The starting design, a 119-residue nanobody, had no well-defined position on its target, a DUF2922 domain-containing protein from Eubacteriales. All structures and binding effects described here were computed, not measured.

The target sequence was: MKGGIFKMADKSLVMTFINQEGTRANITLPGVKDNITQQEVSVVMDTIIAGNVFASSGGDLLSKHSAQVTERNVTELNVR

The starting nanobody sequence was: QVQLVESGGGLVQAGGSLRLSCGASGTTSRFFLMGWYRQASGKQRELVASIIMESYTYYADSVKGRFTISRDNAKNTVYLQMNSLKPEDTAVYYCKAAGTRNGVPGVYWGQGTQVTVSS

Modelled complex:
């Protein structure tokens, strides 16, 4: 395997909520900053709940379940 | 305090287009969540479209493909481009914005702007 590759980090925030029916609903935000903190995420999730701007199949979002940051790294290979 | 002001409503023929704007005053803080609701006479207010930050968008099925939400973060402004309007789109359209003040969520509504689509 040879050089000439560039890595691109692409972080997404996956936020999971519990709706009125008790089922999970996810909202994913792409392009989040590298140094996002637990407190920043918690406040964002609280604001999404308070804002009530999403319809889920199980009703309004009531509480926070979990959150995770996912990262996609792409390494292009020179195959010529 | 914080005021949201809608503009761009009016009377339009079916098949036409309108662009709604909603600007915030009374704060320099950015709202990270903004959206549009509508309420037709005698019906419940319904979510039409929303945007989180600059990227995550949601559309109600009834407007998908016809309406586009966008925002200008520098101006604390959200837009709703409404194309291919139908009589059933007739409603009062409300802007909603949410953000934080000192770590506390705040949610704000505009006063509404009338959109009337004639056949």
């Amino acid at each position: 395997m040879k050089g000439g590759i560039f890595k691109m980090a692409d972080k997404s925030l996956v936020m999971t909520f519990i709706n009125q029916e008790g089922t999970r609903a996810n909202i994913t935000l792409p392009g989040v900053k590298d140094n996002i903190t637990q407190q920043e995420v918690s406040v964002v999730m609280d604001t999404i709940i308070a804002g009530n701007v999403f319809a889920s199949s199980g009703g309004d979002l009531l509480s926070k379940h979990s959150a995770q940051v996912t990262e996609r790294n792409v390494t292009e290979l020179n195959v010529r | 305090q914080v005021q949201l002001v809608e503009s761009g409503g009016g009377l339009v023929q079916a098949g036409g287009s309108l662009r709604l704007s909603c600007g915030a005053s009374g704060t320099t803080s950015r709202f990270f969540l903004m959206g549009w609701y509508r309420q037709a006479s005698g019906k419940q207010r319904e979510l039409v479209a929303s945007i989180i930050m600059e990227s995550y968008t949601y559309y109600a099925d009834s407007v998908k493909g016809r309406f586009t939400i966008s925002r200008d973060n520098a101006k604390n402004t959200v837009y709703l481009q409404m194309n291919s309007l139908k009589p059933e789109d007739t409603a009062v359209y409300y802007c909603k914005a949410a953000g934080t003040r000192n770590g506390v969520p705040g949610v704000y509504w505009g006063q509404g702007t009338q959109v009337t689509v004639s056949s």

Residues were numbered sequentially along each chain, not by an antibody scheme. All substitutions were in the binder, and each round began from the running best.

Round 1 combined Ile52Val and Tyr56Val in CDR2 with Ala98Asn in CDR3, at positions that had no reliably assigned partners. Computed binding went down. The variant could not be placed with confidence either, so no contact explained the loss.

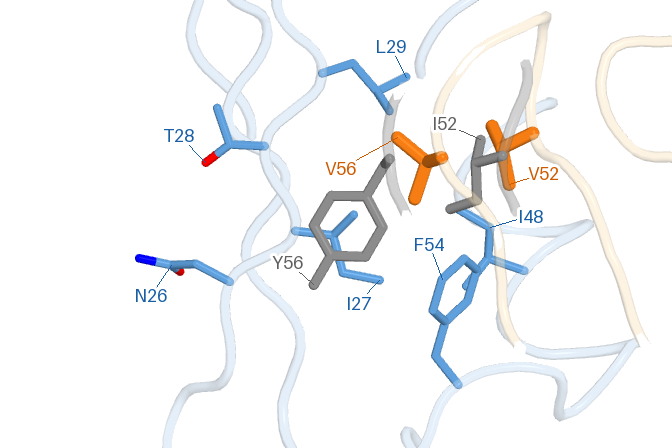
Ile52Val and Tyr56Val near target Ile27, Leu29 and Phe54, with old side chains gray, new ones orange and target residues blue. Dashes in these pictures mark polar contacts in a single prediction; only those that persist from model to model count as bonds in the text.

Round 2 tested Tyr56Ser alone, again without known partners for the tyrosine. The predicted effect was negative, and the starting design was retained. The aromatic ring may have been useful, but the placement remained too uncertain to show how.

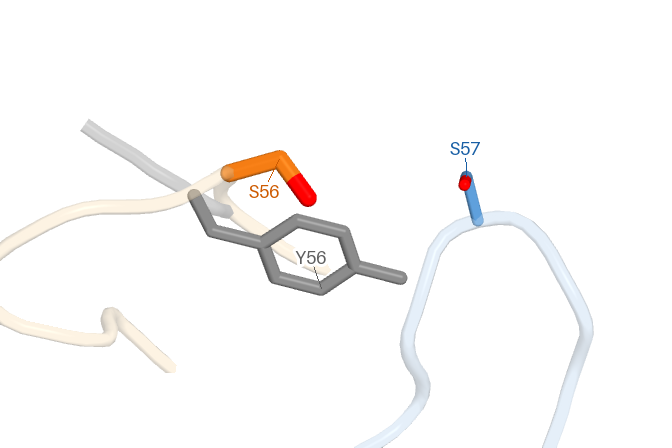
Tyr56Ser near target Ser57, with the old binder superimposed on the new pose.

Round 3 introduced Ile52Leu in CDR2 with Thr100Ser and Gly106Leu in CDR3, none of the old residues having defined contacts. The modelled interface improved, and all three substitutions were carried forward. The binder now had a definite position, with Leu52 against target Leu29, Ile48 and Phe54, a hydrophobic patch formed by a strand, a helix and a loop. Ser100 grazed target Val43 and Thr47, while Leu106 had no consistent partner. Leucine may have fitted the patch better than β-branched isoleucine, although its contribution was not isolated.

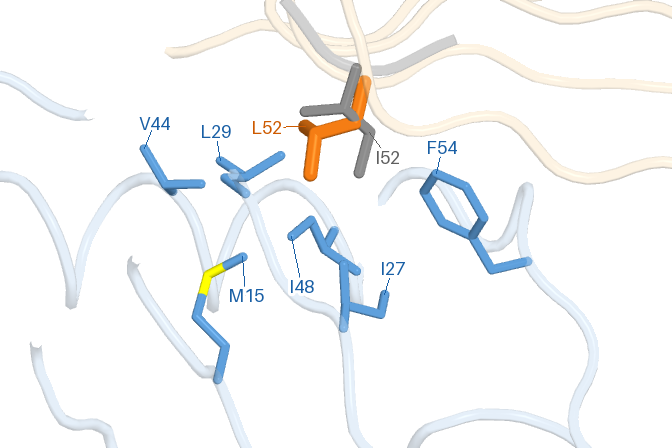
Ile52Leu among target Leu29, Ile48 and Phe54.

In round 4, Gly99Asp replaced a CDR3 glycine that brushed target Thr47. It was predicted to impair binding. Aspartate made the same marginal contact, and binder Met53 lost its packing against target Val44. Removing a flexible glycine, or adding a charge, may have disturbed the neighbouring loops.

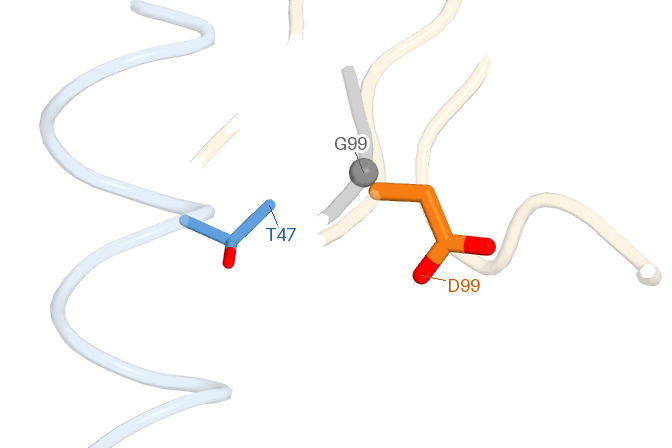
Gly99Asp beside target Thr47.

Round 5 brought together Phe32Leu in CDR1 and Met53Gly and Tyr58Glu in CDR2. Phe32 had rested on target Val43, Val44 and Thr47, Met53 on target Leu29 and Val44, and Tyr58 on target Phe54 and Ala55. Computed binding was essentially unchanged, and the running best stood. Leu32 met target Phe6, Val44 and Thr47, Gly53 only skimmed Phe6, and Glu58 kept Phe54. The new contacts may have offset the lost packing.

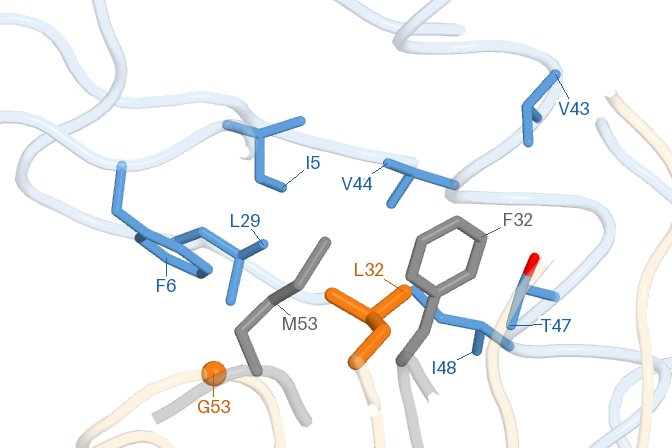
Phe32Leu and Met53Gly with target Phe6, Leu29, Val44 and Thr47.

In round 6, Tyr58Phe removed the hydroxyl from the ring lying against target Phe54 and Ala55. The predicted effect was neutral, and tyrosine stayed. Phenylalanine kept both contacts, suggesting that the hydroxyl contributed little.

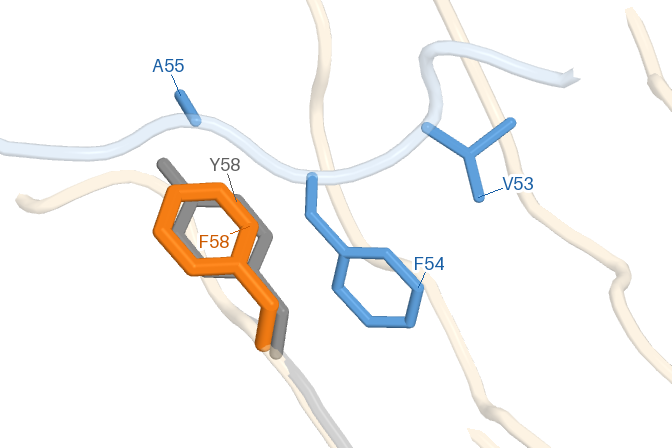
Tyr58Phe beside target Val53, Phe54 and Ala55.

Round 7 combined Leu52Trp, Ser55Met and Pro105Ser. Leu52 had occupied the hydrophobic patch, Ser55 in CDR2 had touched target Pro30, and Pro105 in CDR3 had lain on the target helix at Asp46, Thr47 and Ala50. The predicted loss was large, and the binder could no longer be placed reliably. Tryptophan may have overfilled the patch, though either accompanying change could have contributed.

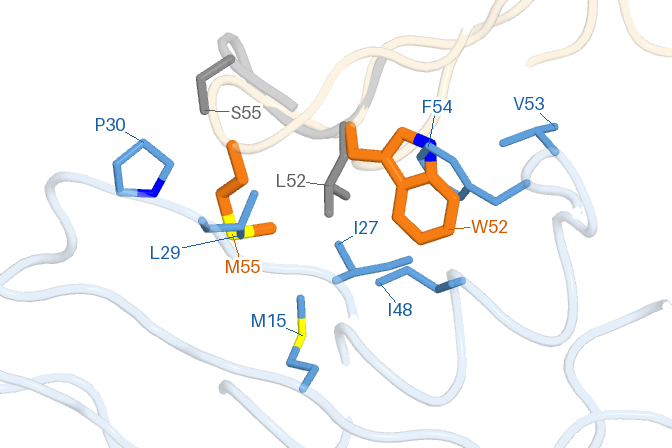
Leu52Trp and Ser55Met, overlaid on the earlier pose, near target Leu29, Pro30, Ile48 and Phe54.

Round 8 tested Tyr58Leu, replacing the ring on target Phe54 and Ala55 with an aliphatic side chain. Computed binding held about level, and the substitution was not kept. Leucine contacted only target Phe54, which implied that an aromatic ring was dispensable here.

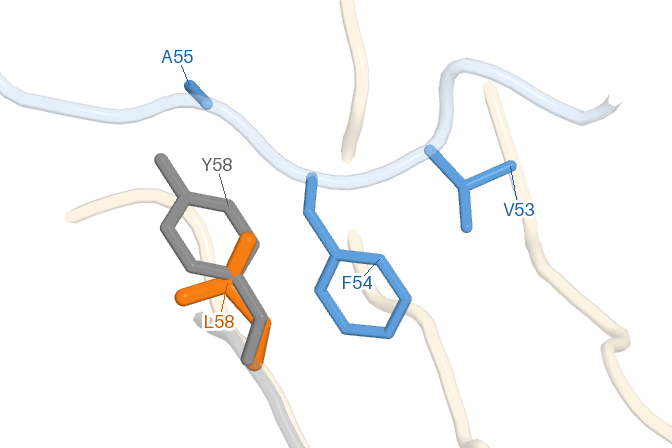
Tyr58Leu beside target Val53, Phe54 and Ala55.

Round 9 altered CDR2 with Ile51Gln, Leu52Gln and Tyr56Val. Ile51 had lacked a regular partner, whereas Leu52 had sat in the hydrophobic patch and Tyr56 against target Ile27 and Phe54. The modelled interface deteriorated sharply, leaving no dependable arrangement. A polar amide in the patch and the removal of the adjacent ring were plausible, but inseparable, causes.

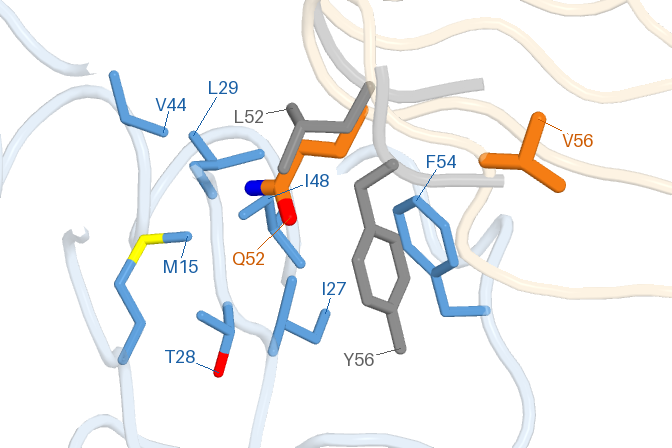
Leu52Gln and Tyr56Val, overlaid on the earlier pose, near target Ile27, Leu29, Ile48 and Phe54.

Round 10 altered CDR3 with Lys96Leu, Ala98Asn and Gly103Phe. Lys96 had hydrogen-bonded to the backbone of target Gly51 and leaned on that residue and Val53. Ala98 had lightly touched target Thr47 and Gly51, and Gly103 target Val43. Computed binding went down steeply, and the binder's position became uncertain. Leucine could not supply lysine's hydrogen bond, and the two enlarged side chains may have crowded the helix.

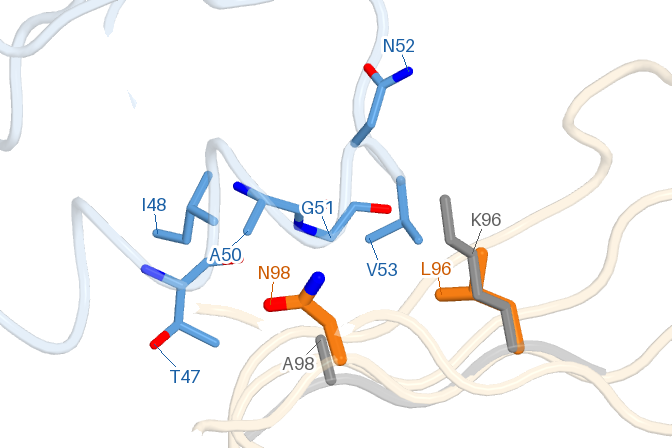
Lys96Leu and Ala98Asn, overlaid on the earlier pose, near target Thr47, Gly51 and Val53.

In round 11, Leu52Ser, Tyr56His and Pro105Arg replaced the residues on the hydrophobic patch, on target Ile27 and Phe54, and on the target helix, respectively. The predicted effect was strongly negative. No new contacts could be trusted, but making all three packing residues more polar probably removed too much nonpolar surface.

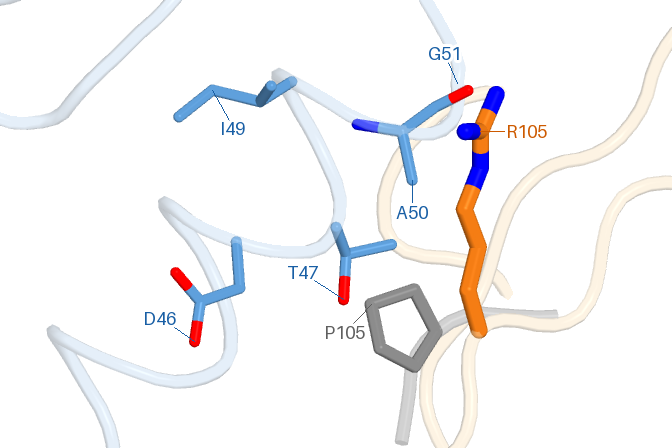
Pro105Arg, overlaid on the earlier pose, near target Asp46, Thr47 and Ala50.

Round 12 applied Phe32Met to the ring covering target Val43, Val44 and Thr47. There was no appreciable predicted change, so phenylalanine remained. Methionine still reached target Val44 and Thr47, and a flexible hydrophobic chain apparently sufficed on this helix face.

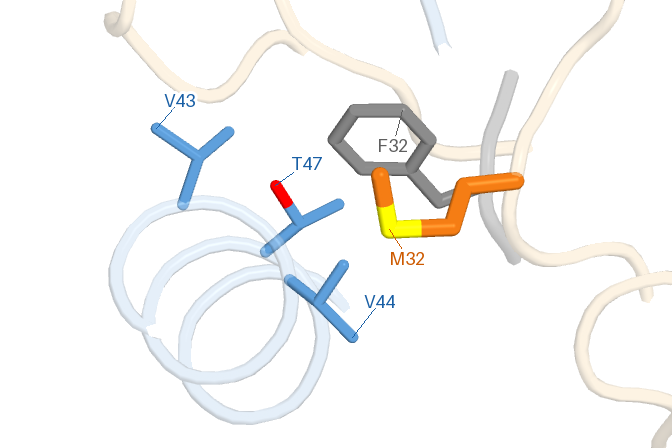
Phe32Met against target Val43, Val44 and Thr47.

In round 13, Tyr58Gln replaced the tyrosine on target Phe54 and Ala55. Computed binding went up, making this variant the running best. Glutamine retained the Phe54 packing and formed a hydrogen bond to the backbone of target Ala55. Elsewhere, binder Ser50 gained contact with target Phe54, while Phe32 lost target Val43. Because phenylalanine and leucine had brought no gain, the amide's hydrogen bond was the likeliest explanation.

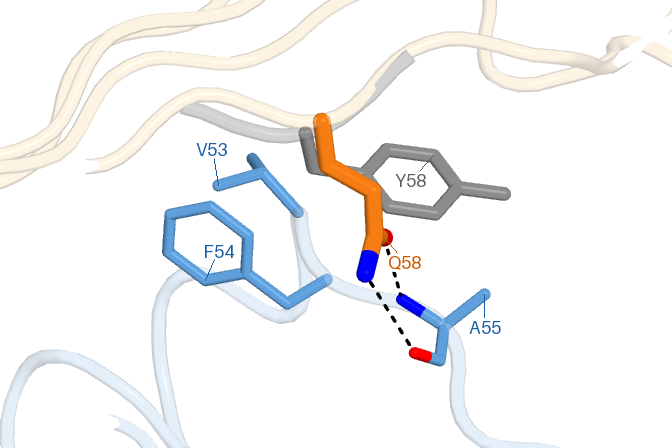
Tyr58Gln beside target Val53, Phe54 and Ala55.

Round 14 combined Ser50Ile, Ile51Val and Leu52Ala in CDR2. Ser50 had hydrogen-bonded to the backbone of target Val53 and nestled against Val53 and Phe54. Ile51 had by then grazed target Phe54, and Leu52 had filled the patch. The result was a predicted loss. The binder sat differently, with Ile50 on target Thr47, Ala52 on target Val44 and Val51 without a steady partner. Losing both the serine hydroxyl and leucine's bulk may have released CDR2 from its site.

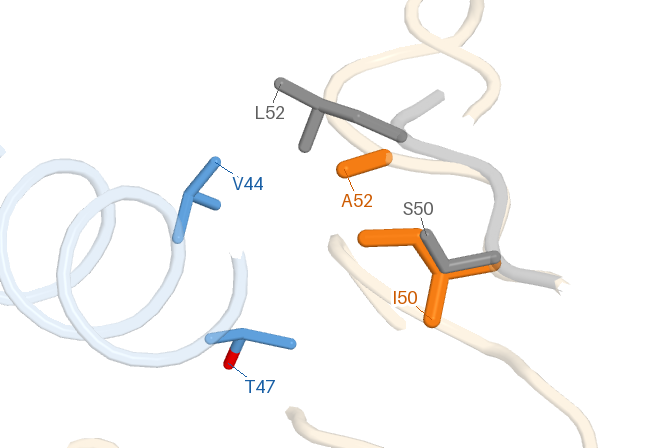
Leu52Ala and Ser50Ile near target Val44 and Thr47, with the old binder superimposed on the new pose.

Round 15 tested Tyr56Asn, where the ring had pressed against target Ile27 and Phe54. The modelled interface deteriorated. Asparagine made only glancing contacts with target Ile27, Thr28, Leu29 and Phe54. Binder Met53 gained target Leu29, but Ser50 lost target Phe54. The small polar side chain probably could not cover this nonpolar surface as the ring had.

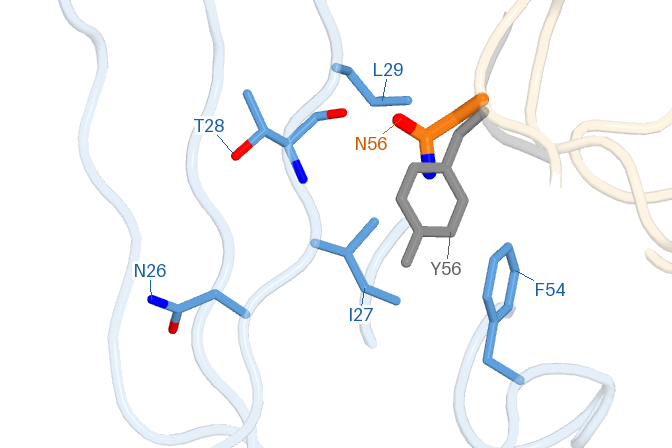
Tyr56Asn near target Ile27, Thr28, Leu29 and Phe54.

Round 16 combined Tyr56Phe, Ala98Lys and Ser100Ala. Tyr56 had lain on target Ile27 and Phe54, while Ala98 had brushed target Thr47 and Gly51, and Ser100 target Val43 and Thr47. Together they were predicted to impair binding severely, and no reliable placement emerged. A long, charged lysine may not have fitted beside the helix, but neither lost hydroxyl could be excluded as a cause.

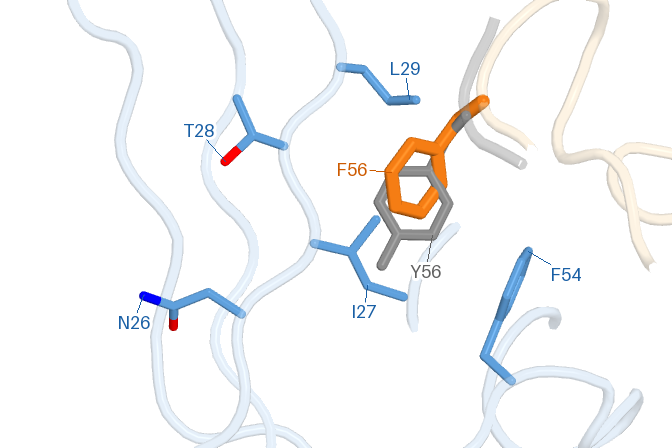
Tyr56Phe, overlaid on the earlier pose, near target Ile27 and Phe54.

In round 17, Leu33Val shortened a CDR1 side chain that had contacted target Ile48, Gly51, Val53 and Phe54. The predicted effect was positive, and the substitution was kept. Valine settled against target Thr47 and Ile48, binder Met53 gained target Leu29, and Lys96 lost its packing on target Gly51 while keeping the hydrogen bond. The smaller residue may have let neighbouring side chains seat better, although the contacts alone did not explain the gain.

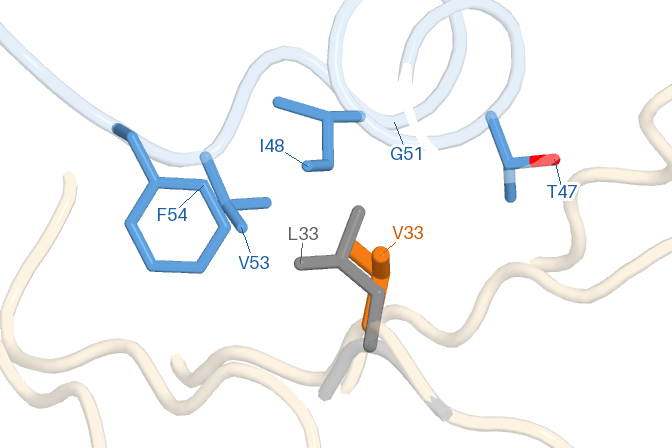
Leu33Val among target Thr47, Ile48, Gly51, Val53 and Phe54.

This variant was the best overall, with a large predicted gain over the starting design. It carried Leu33Val, Ile52Leu, Tyr58Gln, Thr100Ser and Gly106Leu.

Its sequence was: QVQLVESGGGLVQAGGSLRLSCGASGTTSRFFVMGWYRQASGKQRELVASILMESYTQYADSVKGRFTISRDNAKNTVYLQMNSLKPEDTAVYYCKAAGSRNGVPLVYWGQGTQVTVSS

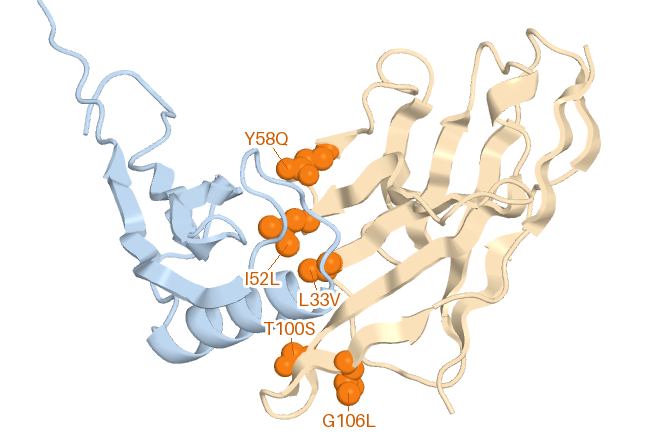
The final complex, with the target pale blue, the binder pale orange and side chains that differ from the start as orange spheres.

The predictions favored a binder that covered the target's hydrophobic patch with suitably sized side chains: leucine at 52 against target Leu29, Ile48 and Phe54, flanked by Met53 and by tyrosine at 56 on target Ile27 and Phe54. Along the target helix, they favored compact valine at 33 and accepted phenylalanine or methionine at 32, with Pro105 and Val107 adding further packing. Polar side chains engaged the target backbone beside the patch, with hydrogen bonds from binder Lys96, framework Tyr37, Ser50 and Gln58 to target Gly51, Asn52, Val53 and Ala55, respectively. Position 58 tolerated varied chemistry but did best with glutamine.

The clearest changes to avoid were small polar residues at 56 and aspartate at 99. Much larger, smaller or polar residues at 52, larger ones at 98, and replacements of Ser50, Lys96 or Pro105 also accompanied predicted losses, although these were tested only in combination.